# Reading a helical binding surface: a minibinder against a DUF2007 domain protein

The surface in question lies mostly on helical parts of the target, with loop residues at its edges. It is mixed in character: a methionine and an isoleucine offer greasy patches, acidic residues invite positive charge, arginines discourage it, and asparagine and serine offer hydrogen bonds. The target is a DUF2007 domain-containing protein from Halovibrio, and the binder is a 77-residue minibinder that meets it with its first and third helices.

All the structures and all the verdicts on binding below come from computation; nothing here was measured in a laboratory. Whether any of these designs binds in reality is unknown.

Target sequence: MTQVVSATYNSTMQAVNAYDELISMDFPREKVFFDKDANVVKVIVPDPGQREAQEMLNRHEPVDVQITPYEE

Starting design: MPEKDKKAQRKNYERLVRKFLSLAKKVGSRVTKEDIKIFKGFKNTYKKLMKSGSDKDLEKHRGYRRKLIRIISRLAQ

Here is the predicted structure of the unmutated complex.
């Protein structure tokens, strides 16, 4: 099962820092998305990777985190 | 650079410096000369970024930061 973990940040640099950490780790770049205008970082992960993704996003103090099923 | 962005960069900088130094204490024999060079570049580009606030300095710092994060991940294994 594949999930989308979305984090919203209050600062552009918080979002940039979260994005940089994700793409520096084992998350494929094509599965990590940054919406600069909204300060939103999203990552598409299989269920085993979901908790790691949440932990990495949470380090940068998001104001909201949502997890939704990925349907393709 | 807005104050919220400065705070975010400072917090992230301090976290990564602390993490690298902690790992270097624990597994110092695995730390290479190149790792130390990258860590110095990370610190130097941070100082320049915090002074200038420029996009050029941000991109230089981000480059070193990505490399340092990979070093930290490797040392933590």
């Amino acid at each position: 099962m594949t999930q989308v973990v979305s984090a919203t940040y209050n600062s552009t640099m918080q979002a940039v820092n979260a994005y940089d950490e994700l793409i520096s780790m084992d998350f494929p770049r094509e599965k990590v998305f940054f919406d600069k205008d909204a300060n939103v970082v999203k990552v598409i992960v299989p269920d085993p990777g979901q908790r790691e993704a949440q932990e990495m996003l949470n380090r940068h103090e998001p104001v909201d985190v949502q997890i939704t099923p990925y349907e393709e | 650079m807005p104050e919220k962005d400065k705070k975010a960069q400072r917090k992230n900088y301090e976290r990564l410096v602390r993490k690298f130094l902690s790992l270097a204490k624990k597994v110092g024999s695995r730390v290479t000369k190149e790792d130390i060079k990258i860590f110095k570049g990370f610190k130097n580009t941070y100082k320049k970024l915090m002074k200038s606030g420029s996009d050029k300095d941000l991109e230089k710092h981000r480059g070193y930061r990505r490399k340092l994060i990979r070093i930290i991940s490797r040392l933590a294994q």

On the target, the central features are Met13, Asn17, Asp20 and Glu21, with Ile23, Ser24 and Met25 on one side and Arg59 and Glu61 on another. In the starting model, helix 1 of the binder uses Asp5, Ala8 and Gln9 around target Met13, while binder Lys11 pairs with target Glu61. Helix 3 contributes Arg62, Arg65 and Arg66, all forming salt bridges with target Asp20, and Ile69, which packs against target Glu21 and Ser24.

Each trial is compared with the reference, meaning the best design so far. An edit is carried forward only if it replaces the reference. Before reading each outcome, try to predict it from the contacts.

## Trial 1: Q9D

Binder Gln9, on helix 1, packs on target Met13 and hydrogen-bonds to target Asn17. The edit puts a shorter, negatively charged side chain there.

Q9D is a poorer predicted binder, so the reference stays as it was. Asp9 still packs on Met13 but no longer hydrogen-bonds to Asn17, and the backbone hydrogen bond from binder Ala8 to Asn17 disappears too. The likely reason is that the shorter side chain cannot serve both target residues.

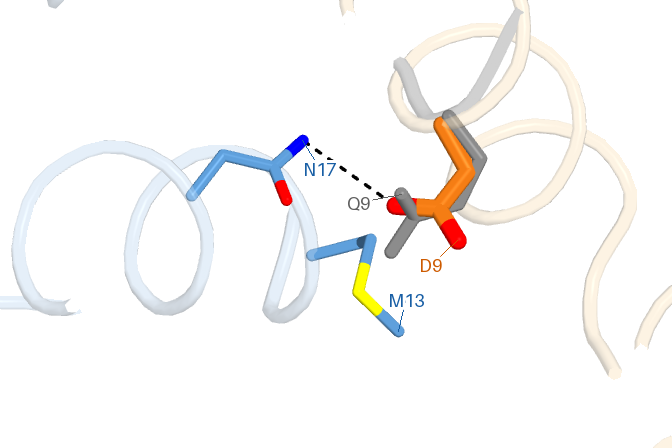
Close-up of Q9D with the old side chain in gray, the new one in orange, and target Met13 and Asn17 in blue. Dashes in these pictures mark polar contacts in a single prediction; a bond that most other predictions lack is treated as absent in the text.

## Trial 2: N12V

One turn along helix 1, binder Asn12 packs on target Asn17. Valine is similar in size but has no polar group.

The calculation strongly disfavors N12V, and the reference is kept. Val12 still packs on Asn17, so the direct contact survives. The losses are at neighboring positions: a hydrogen bond from binder Asp5 to the backbone of target Thr12, the one from binder Ala8's backbone to Asn17, and the salt bridge between binder Arg15 and target Glu21. A greasy side chain probably suits this polar spot badly, though that alone does not explain the wider losses.

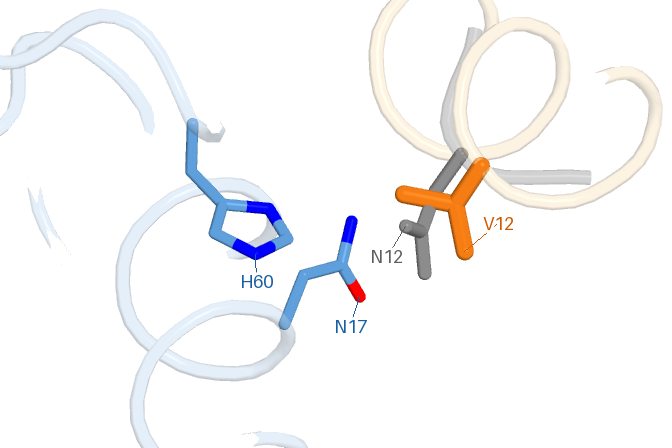
Close-up of N12V, with target Asn17 and His60 drawn.

## Trial 3: R15Y

Binder Arg15 sits further along helix 1, between opposites: it forms a salt bridge with target Glu21 but also lies close to target Arg59, which carries the same charge. The edit replaces it with tyrosine, which is uncharged and aromatic.

R15Y is a better predicted binder, and it becomes the new reference. Tyr15 gives up the salt bridge, but packs on Arg59 and hydrogen-bonds to it. A plausible reading is that removing the like charge turns an awkward neighbor into a partner.

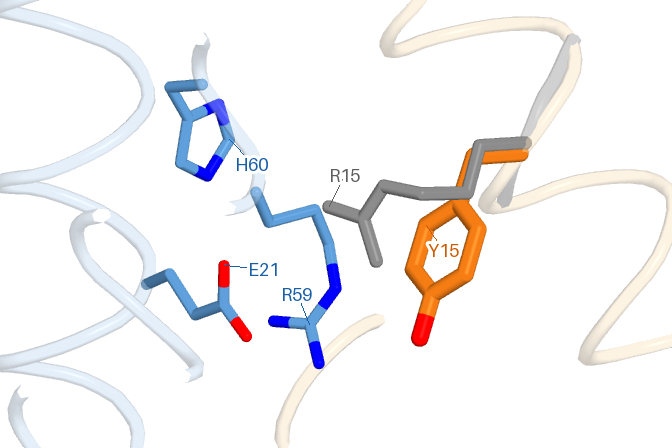
Close-up of R15Y, with target Glu21, Arg59 and His60 drawn.

## Trial 4: K11Y

With Tyr15 in place, attention moves to binder Lys11, which forms a salt bridge with target Glu61 in the loop. Tyrosine is tried here as well.

This time tyrosine is computed to be unfavorable, and the reference does not change. Tyr11 makes only marginal contact with target Arg59, and the hydrogen bond from binder Gln9 to target Asn17 is lost as well. The simplest inference is that a neutral side chain cannot replace the charge pairing with Glu61.

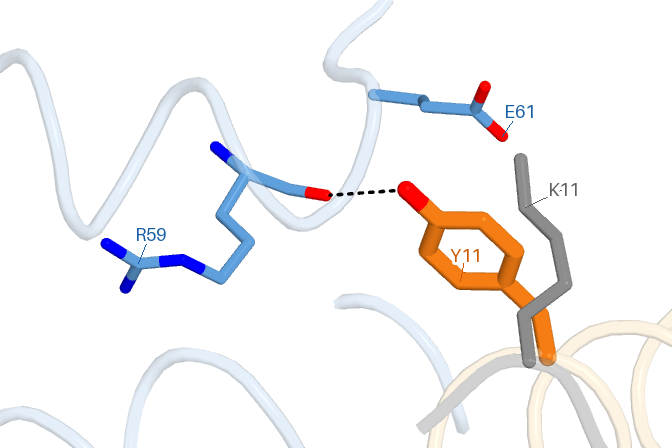
Close-up of K11Y, with target Arg59 and Glu61 drawn.

## Trial 5: R70Y

Binder Arg70 lies toward the end of helix 3, where it packs on target Ser24. The edit swaps this long, charged side chain for an aromatic one.

R70Y is disfavored by the calculation, so Arg70 remains in the reference. Tyr70 only grazes Ser24. The lost packing is consistent with the poorer result, but the contacts do not show why tyrosine fits less well.

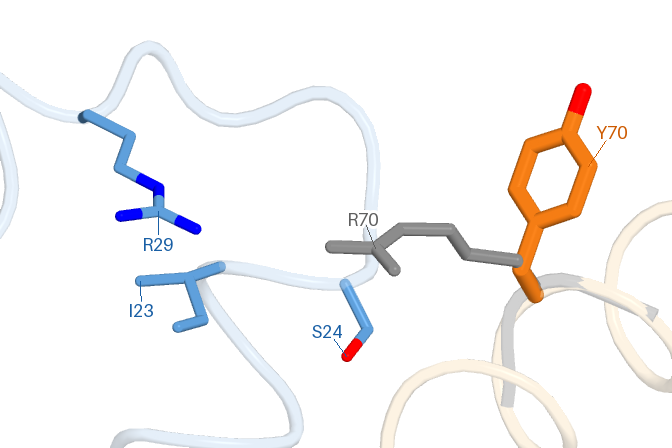
Close-up of R70Y, with target Ile23, Ser24 and Arg29 drawn.

## Trial 6: K4M

Near the start of helix 1, the side chain of binder Lys4 hydrogen-bonds to the backbone of target Asn10. Methionine is also long and flexible, but is neutral and greasy.

K4M is a much poorer predicted binder, and the reference stands. Met4 finds no lasting contact with the target. Binder Asp5 also loses its hydrogen bonds to the backbones of target Thr12 and Met13, and binder Ala8 no longer packs on Met13, while binder Lys11 gains packing on target Glu61. With so much shifting at once, the contacts cannot say how much of the penalty belongs to position 4 itself.

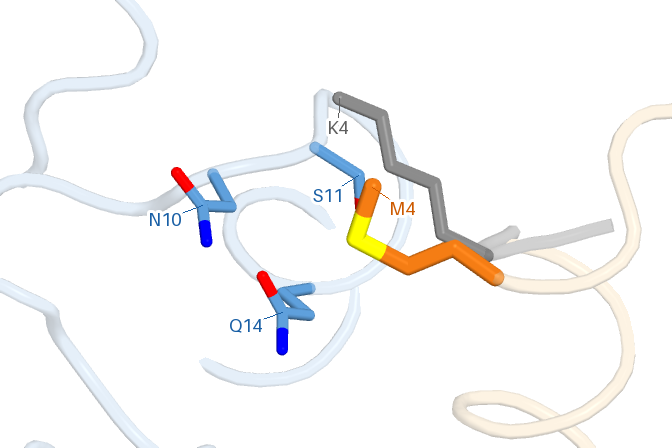
Close-up of K4M, with target Asn10, Ser11 and Gln14 drawn.

## Trial 7: A8D

Binder Ala8 is a small residue in the middle of the helix 1 contact, packing on target Met13 and Gln14. Aspartate is larger and brings a negative charge.

A8D is strongly disfavored by the calculation, leaving the reference unchanged. The model does not settle on a trustworthy placement of the binder, so there are no new contacts to interpret. One inference is that this position has little room for anything bulkier than alanine.

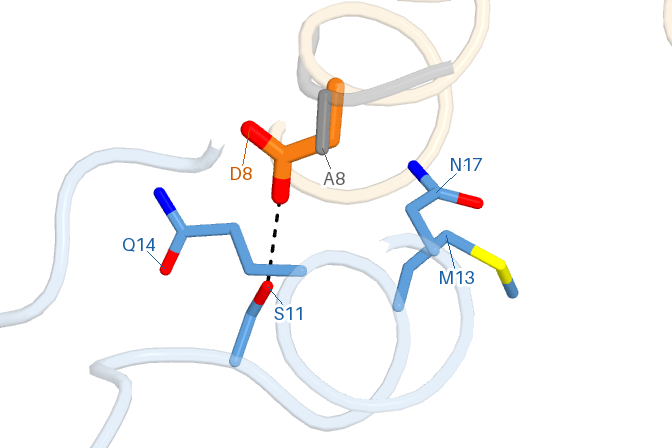
Close-up of A8D, with target Ser11, Met13, Gln14 and Asn17 drawn.

## Trial 8: K4S

Binder Lys4 is edited again, still with its side-chain hydrogen bond to the backbone of target Asn10. Serine is polar but much shorter than lysine.

K4S is computed to be unfavorable, by a smaller margin than K4M, and the reference keeps Lys4. Ser4 loses the hydrogen bond and has only slight contact with target Ser11. Its short side chain probably explains the lost contact, though whether that contact accounts for the whole result is unclear.

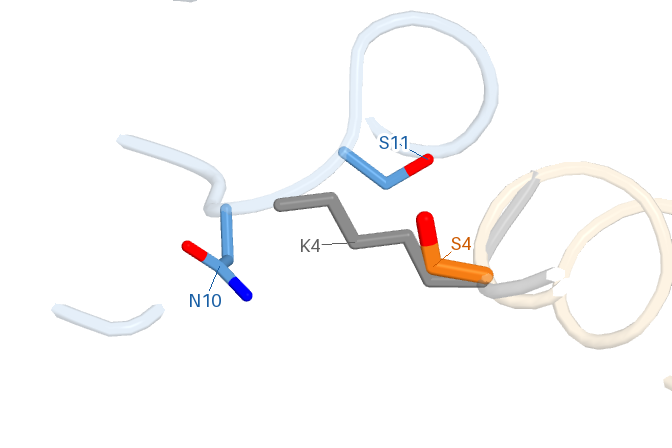
Close-up of K4S, with target Asn10 and Ser11 drawn.

## Trial 9: A8L

Back at binder Ala8, which packs on target Met13 and Gln14, the edit is now to leucine. It is greasy like Met13, and bulkier than alanine.

A8L is a far poorer predicted binder, and the reference holds. As with A8D, no reliable placement emerges, so the lost contacts cannot be traced one by one. Since a charged and a greasy replacement both fail here, size is the likelier common problem.

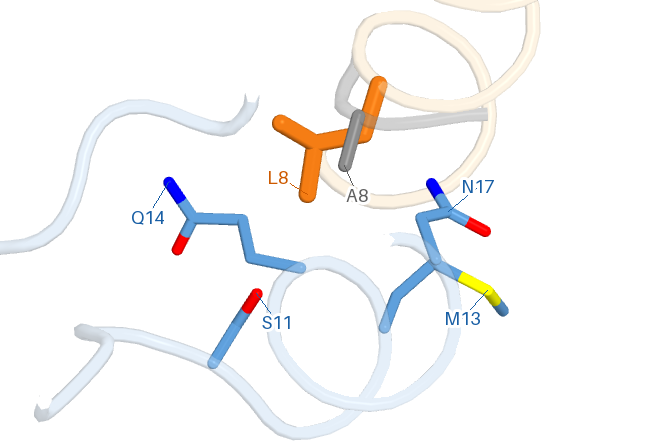
Close-up of A8L, with target Ser11, Met13, Gln14 and Asn17 drawn.

## Trial 10: I69T

Binder Ile69, on helix 3, packs on target Glu21 and Ser24. Threonine is also branched, but smaller and more polar.

The calculation disfavors I69T by a wide margin, so it is not carried forward. Thr69 packs on target Ser24 and Met25 but loses Glu21. Nearby, binder Arg66 loses both its packing on target Asp20 and its salt bridge with it, while binder Lys11 gains packing on target Glu61. Threonine probably supplies too little greasy surface, and the loss at Arg66 may add to the cost.

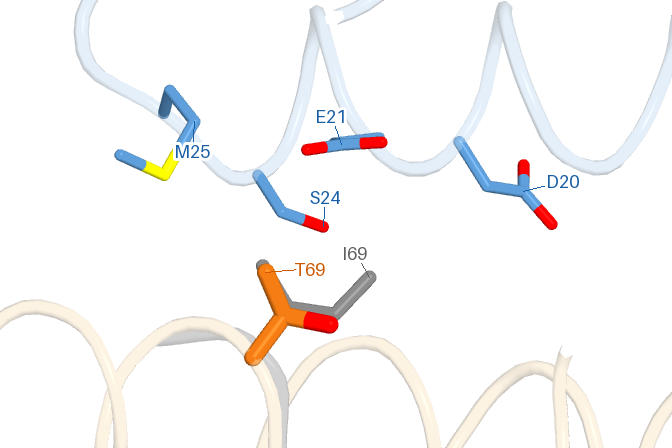
Close-up of I69T, with target Asp20, Glu21, Ser24 and Met25 drawn.

## Trial 11: D5N

Binder Asp5 is a busy residue on helix 1. Its side chain hydrogen-bonds to target Ser11 and to the backbones of target Thr12 and Met13, and it also packs on Met13. Asparagine is nearly the same size but has no negative charge.

D5N is a poorer predicted binder, and Asp5 stays in the reference. Asn5 keeps the packing on Met13 and the hydrogen bond to its backbone, but loses those to Ser11 and Thr12. As the two side chains are so alike in size, the lost charge is the likely cause.

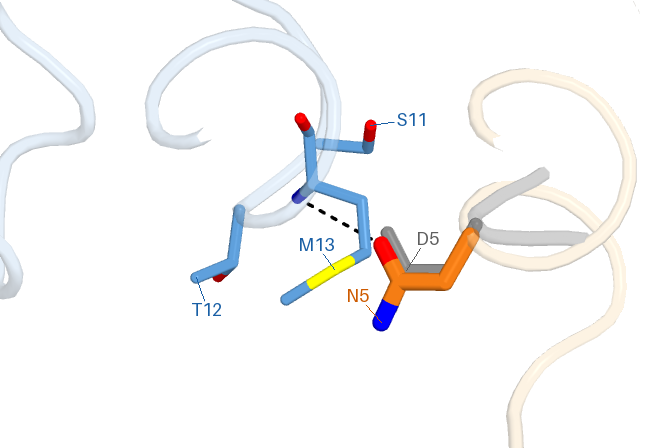
Close-up of D5N, with target Ser11, Thr12 and Met13 drawn.

## Trial 12: Y15K

Binder Tyr15, now part of the reference, packs on target Arg59 and hydrogen-bonds to it. Lysine restores a positive charge at this position.

Y15K is computed to be unfavorable, and the reference retains tyrosine. Lys15 has only a light touch on Arg59, and binder Arg66 no longer packs on target Ile23. Like charges repel, which probably makes lysine a poor neighbor for Arg59.

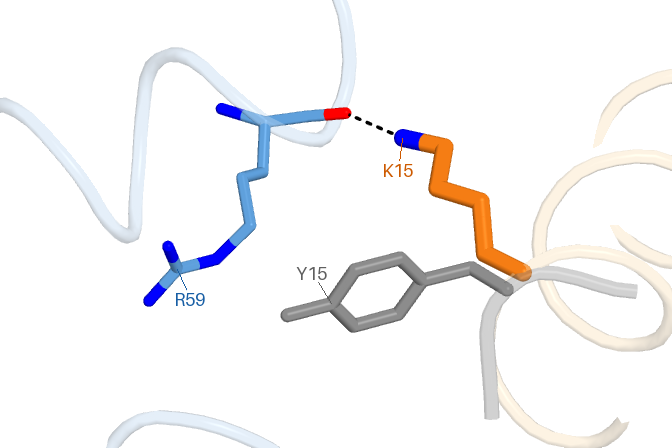
Close-up of Y15K, with target Arg59 drawn.

## Trial 13: Y15L

The same tyrosine, with the same packing and hydrogen bond to target Arg59, is now replaced by leucine. This removes the aromatic ring and the polar group without adding charge.

Y15L is also disfavored by the calculation, so the reference is unchanged. Leu15 still packs on Arg59 but cannot hydrogen-bond to it. Greasy contact alone therefore seems not to match what tyrosine offers here.

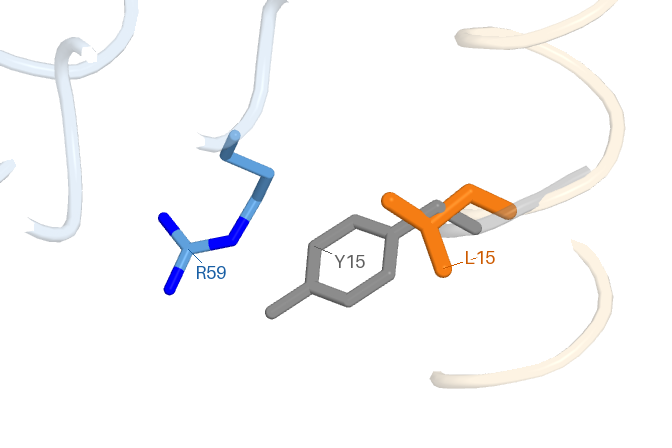
Close-up of Y15L, with target Arg59 drawn.

## Trial 14: R65Y

Binder Arg65, on helix 3, hydrogen-bonds to target Asn17 and forms a salt bridge with target Asp20. The edit to tyrosine gives up that charge pairing.

R65Y is a better predicted binder and becomes the reference, alongside Tyr15. Tyr65 packs on Asn17 and Asp20, and its side chain hydrogen-bonds to the backbone of Asn17. Binder Asn12 gains a hydrogen bond to target Arg59, while Tyr15 loses its own. Asp20 still has salt bridges from binder Arg62 and Arg66, so a third positive charge may matter less than the packing of an aromatic ring.

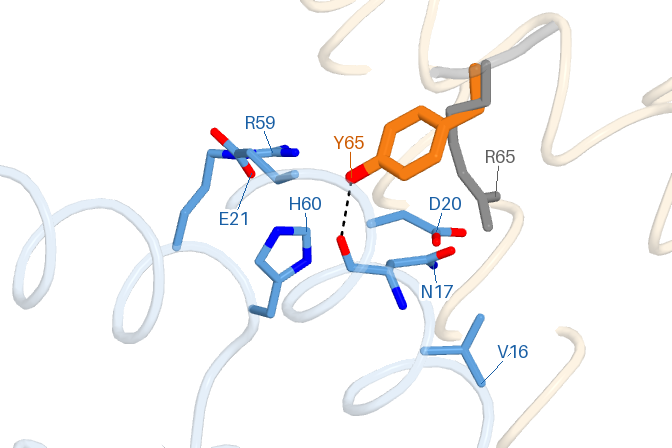
Close-up of R65Y, with target Val16, Asn17, Asp20, Glu21, Arg59 and His60 drawn.

## Trial 15: A8L

The leucine edit at binder Ala8 is repeated, now with Tyr65 present. Ala8 again starts out packed on target Met13 and Gln14.

A8L is still a poorer predicted binder, though by less than before, and the reference keeps alanine. This time the model yields contacts to examine: Leu8 packs on Gln14 but not Met13. Binder Asp5 loses its hydrogen bonds to the backbones of target Thr12 and Met13, and binder Asn12 no longer packs on target Asn17. This fits the idea that extra bulk at position 8 disturbs its neighbors.

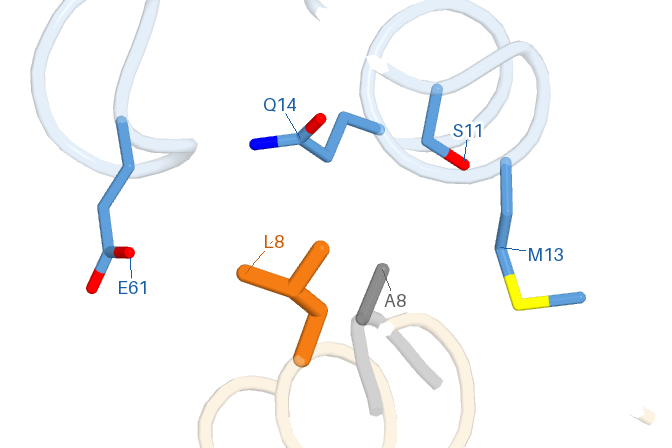
Close-up of A8L in the later reference, with target Ser11, Met13, Gln14 and Glu61 drawn.

## Trial 16: N12Q

Binder Asn12 now packs on target Asn17 and hydrogen-bonds to target Arg59. Glutamine carries the same polar group on a longer side chain.

The calculation disfavors N12Q, and asparagine stays. Gln12 only brushes target Asn17 and His60. Elsewhere, binder Asp5 loses its hydrogen bond to target Ser11, and Ala8 loses its packing on Met13 and Gln14. Two new contacts on helix 3, from Arg66's backbone to target Ser24 and from Arg70 to target Asp26, do not make up for this. Polarity alone is apparently not enough; the extra length seems to fit poorly.

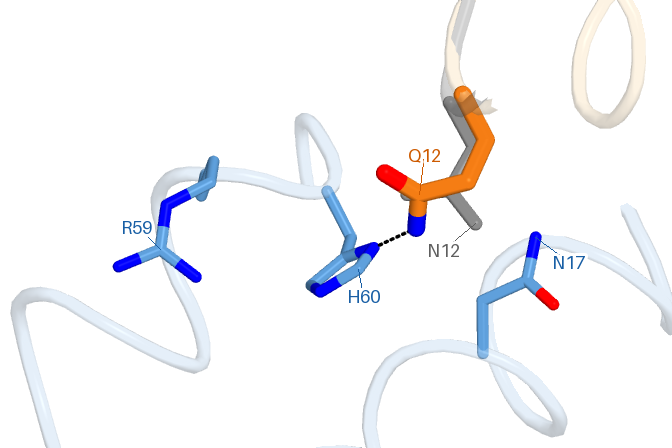
Close-up of N12Q, with target Asn17, Arg59 and His60 drawn.

## Trial 17: K4A

Binder Lys4 hydrogen-bonds to the backbone of target Asn10 and now packs on that residue too. Alanine removes nearly all of the side chain.

K4A comes out about level with the reference, neither favored nor disfavored, and is not carried forward. Ala4 makes only slight contact with target Ser11. Losing the hydrogen bond therefore costs little in this model, so that loss alone is a weak explanation for the poorer K4M and K4S, which were judged against an earlier reference.

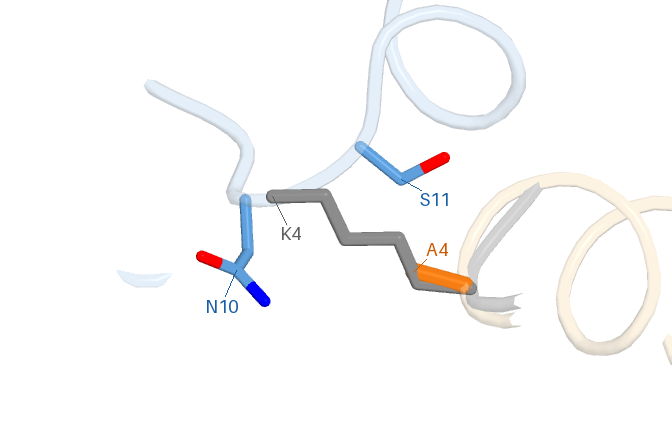
Close-up of K4A, with target Asn10 and Ser11 drawn.

## Trial 18: I69L

Binder Ile69 packs on target Glu21, Ser24 and Met25. Leucine has the same size and greasy character, with a different branching.

The calculation sees no real difference between I69L and the reference, which keeps isoleucine. Leu69 packs on the same three target residues. Greasy bulk, more than its exact shape, appears to be what counts here.

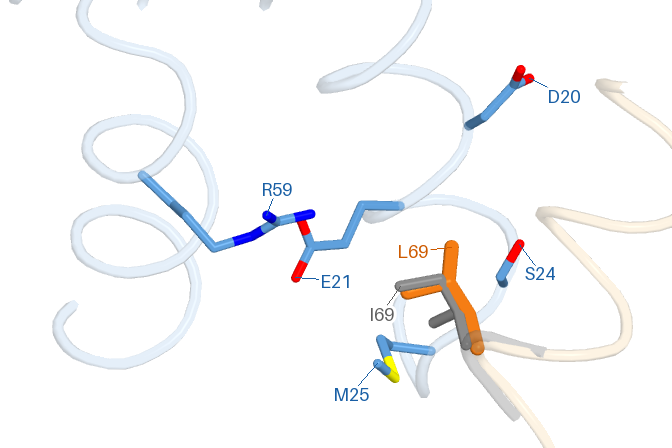
Close-up of I69L, with target Asp20, Glu21, Ser24, Met25 and Arg59 drawn.

## Trial 19: Q9Y

Binder Gln9 still packs on target Met13 and hydrogen-bonds to target Asn17. Tyrosine offers a larger, aromatic surface along with a polar group.

Q9Y is a much poorer predicted binder, so glutamine is retained. Tyr9 packs on Met13 but makes no hydrogen bond to Asn17, and binder Asp5 loses its hydrogen bond to the backbone of target Thr12. As with Q9D, contact with Met13 persists while the link to Asn17 goes, which suggests that the position needs both.

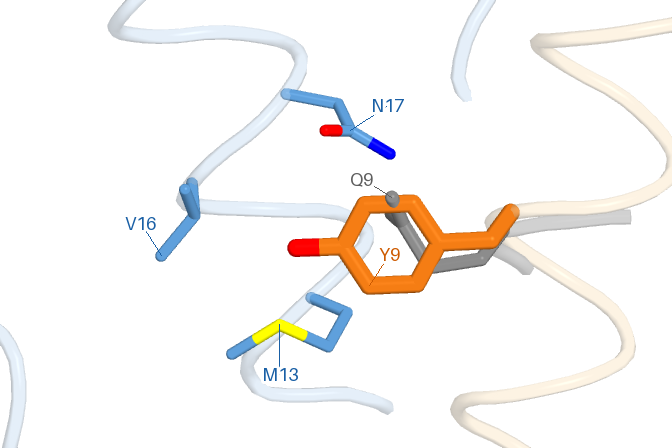
Close-up of Q9Y, with target Met13, Val16 and Asn17 drawn.

## The final design

The best design overall is the reference from trial 14, which carries two edits: R15Y and R65Y. It is a far better predicted binder than the starting design, and its modelled interface is confident.

Final design: MPEKDKKAQRKNYEYLVRKFLSLAKKVGSRVTKEDIKIFKGFKNTYKKLMKSGSDKDLEKHRGYYRKLIRIISRLAQ

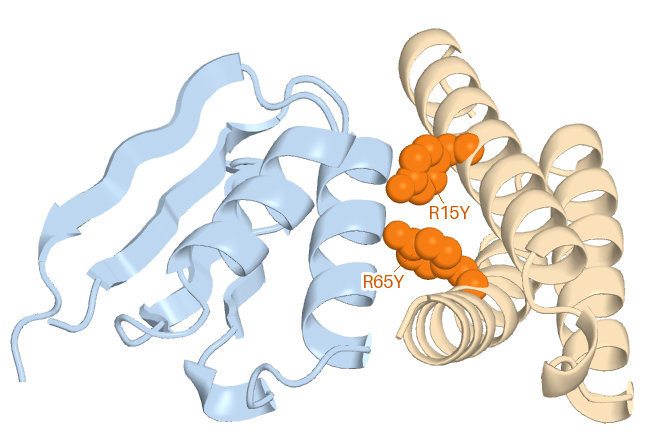
The whole final complex, with the target in pale blue, the binder in pale orange, and the side chains that differ from the start as orange spheres.

## What this target wants from a binder

The predictions favor a helix 1 that fits closely around target Met13 and Asn17. Position 8 should stay small: aspartate and leucine both fared worse than alanine. Position 9 favors glutamine, which reaches Met13 and Asn17 together. Position 5 favors aspartate, whose charge seems to support hydrogen bonds around target Ser11 and Thr12. Position 12 favors asparagine, since neither a greasy valine nor a longer glutamine did as well.

At the edge of the site, charge should be matched to the neighbor. Lysine at position 11 suits target Glu61, at least compared with tyrosine, the only alternative tried. Beside target Arg59, position 15 favors tyrosine over arginine, lysine and leucine: avoid positive charge there, and do not rely on greasy contact alone.

On helix 3, position 65 favors tyrosine packed on Asn17 and Asp20, while arginines at 62 and 66 pair with Asp20. Those two arginines were never edited directly, so their value is inferred from contacts. Position 69 needs greasy bulk: isoleucine and leucine are equivalent, and threonine is much worse. Arginine is preferred to tyrosine at position 70, though the reason is unclear, particularly as target Arg29 lies close to it in the final model.

Position 4 is the least settled. Methionine and serine fared worse than lysine, yet alanine matched it in the later reference, so its hydrogen bond to Asn10 looks dispensable there.

The broader lesson is that tyrosine helped at positions 15 and 65 but hurt at 9, 11 and 70. What the predictions favor is a side chain suited to its particular neighbors, not one residue type used everywhere.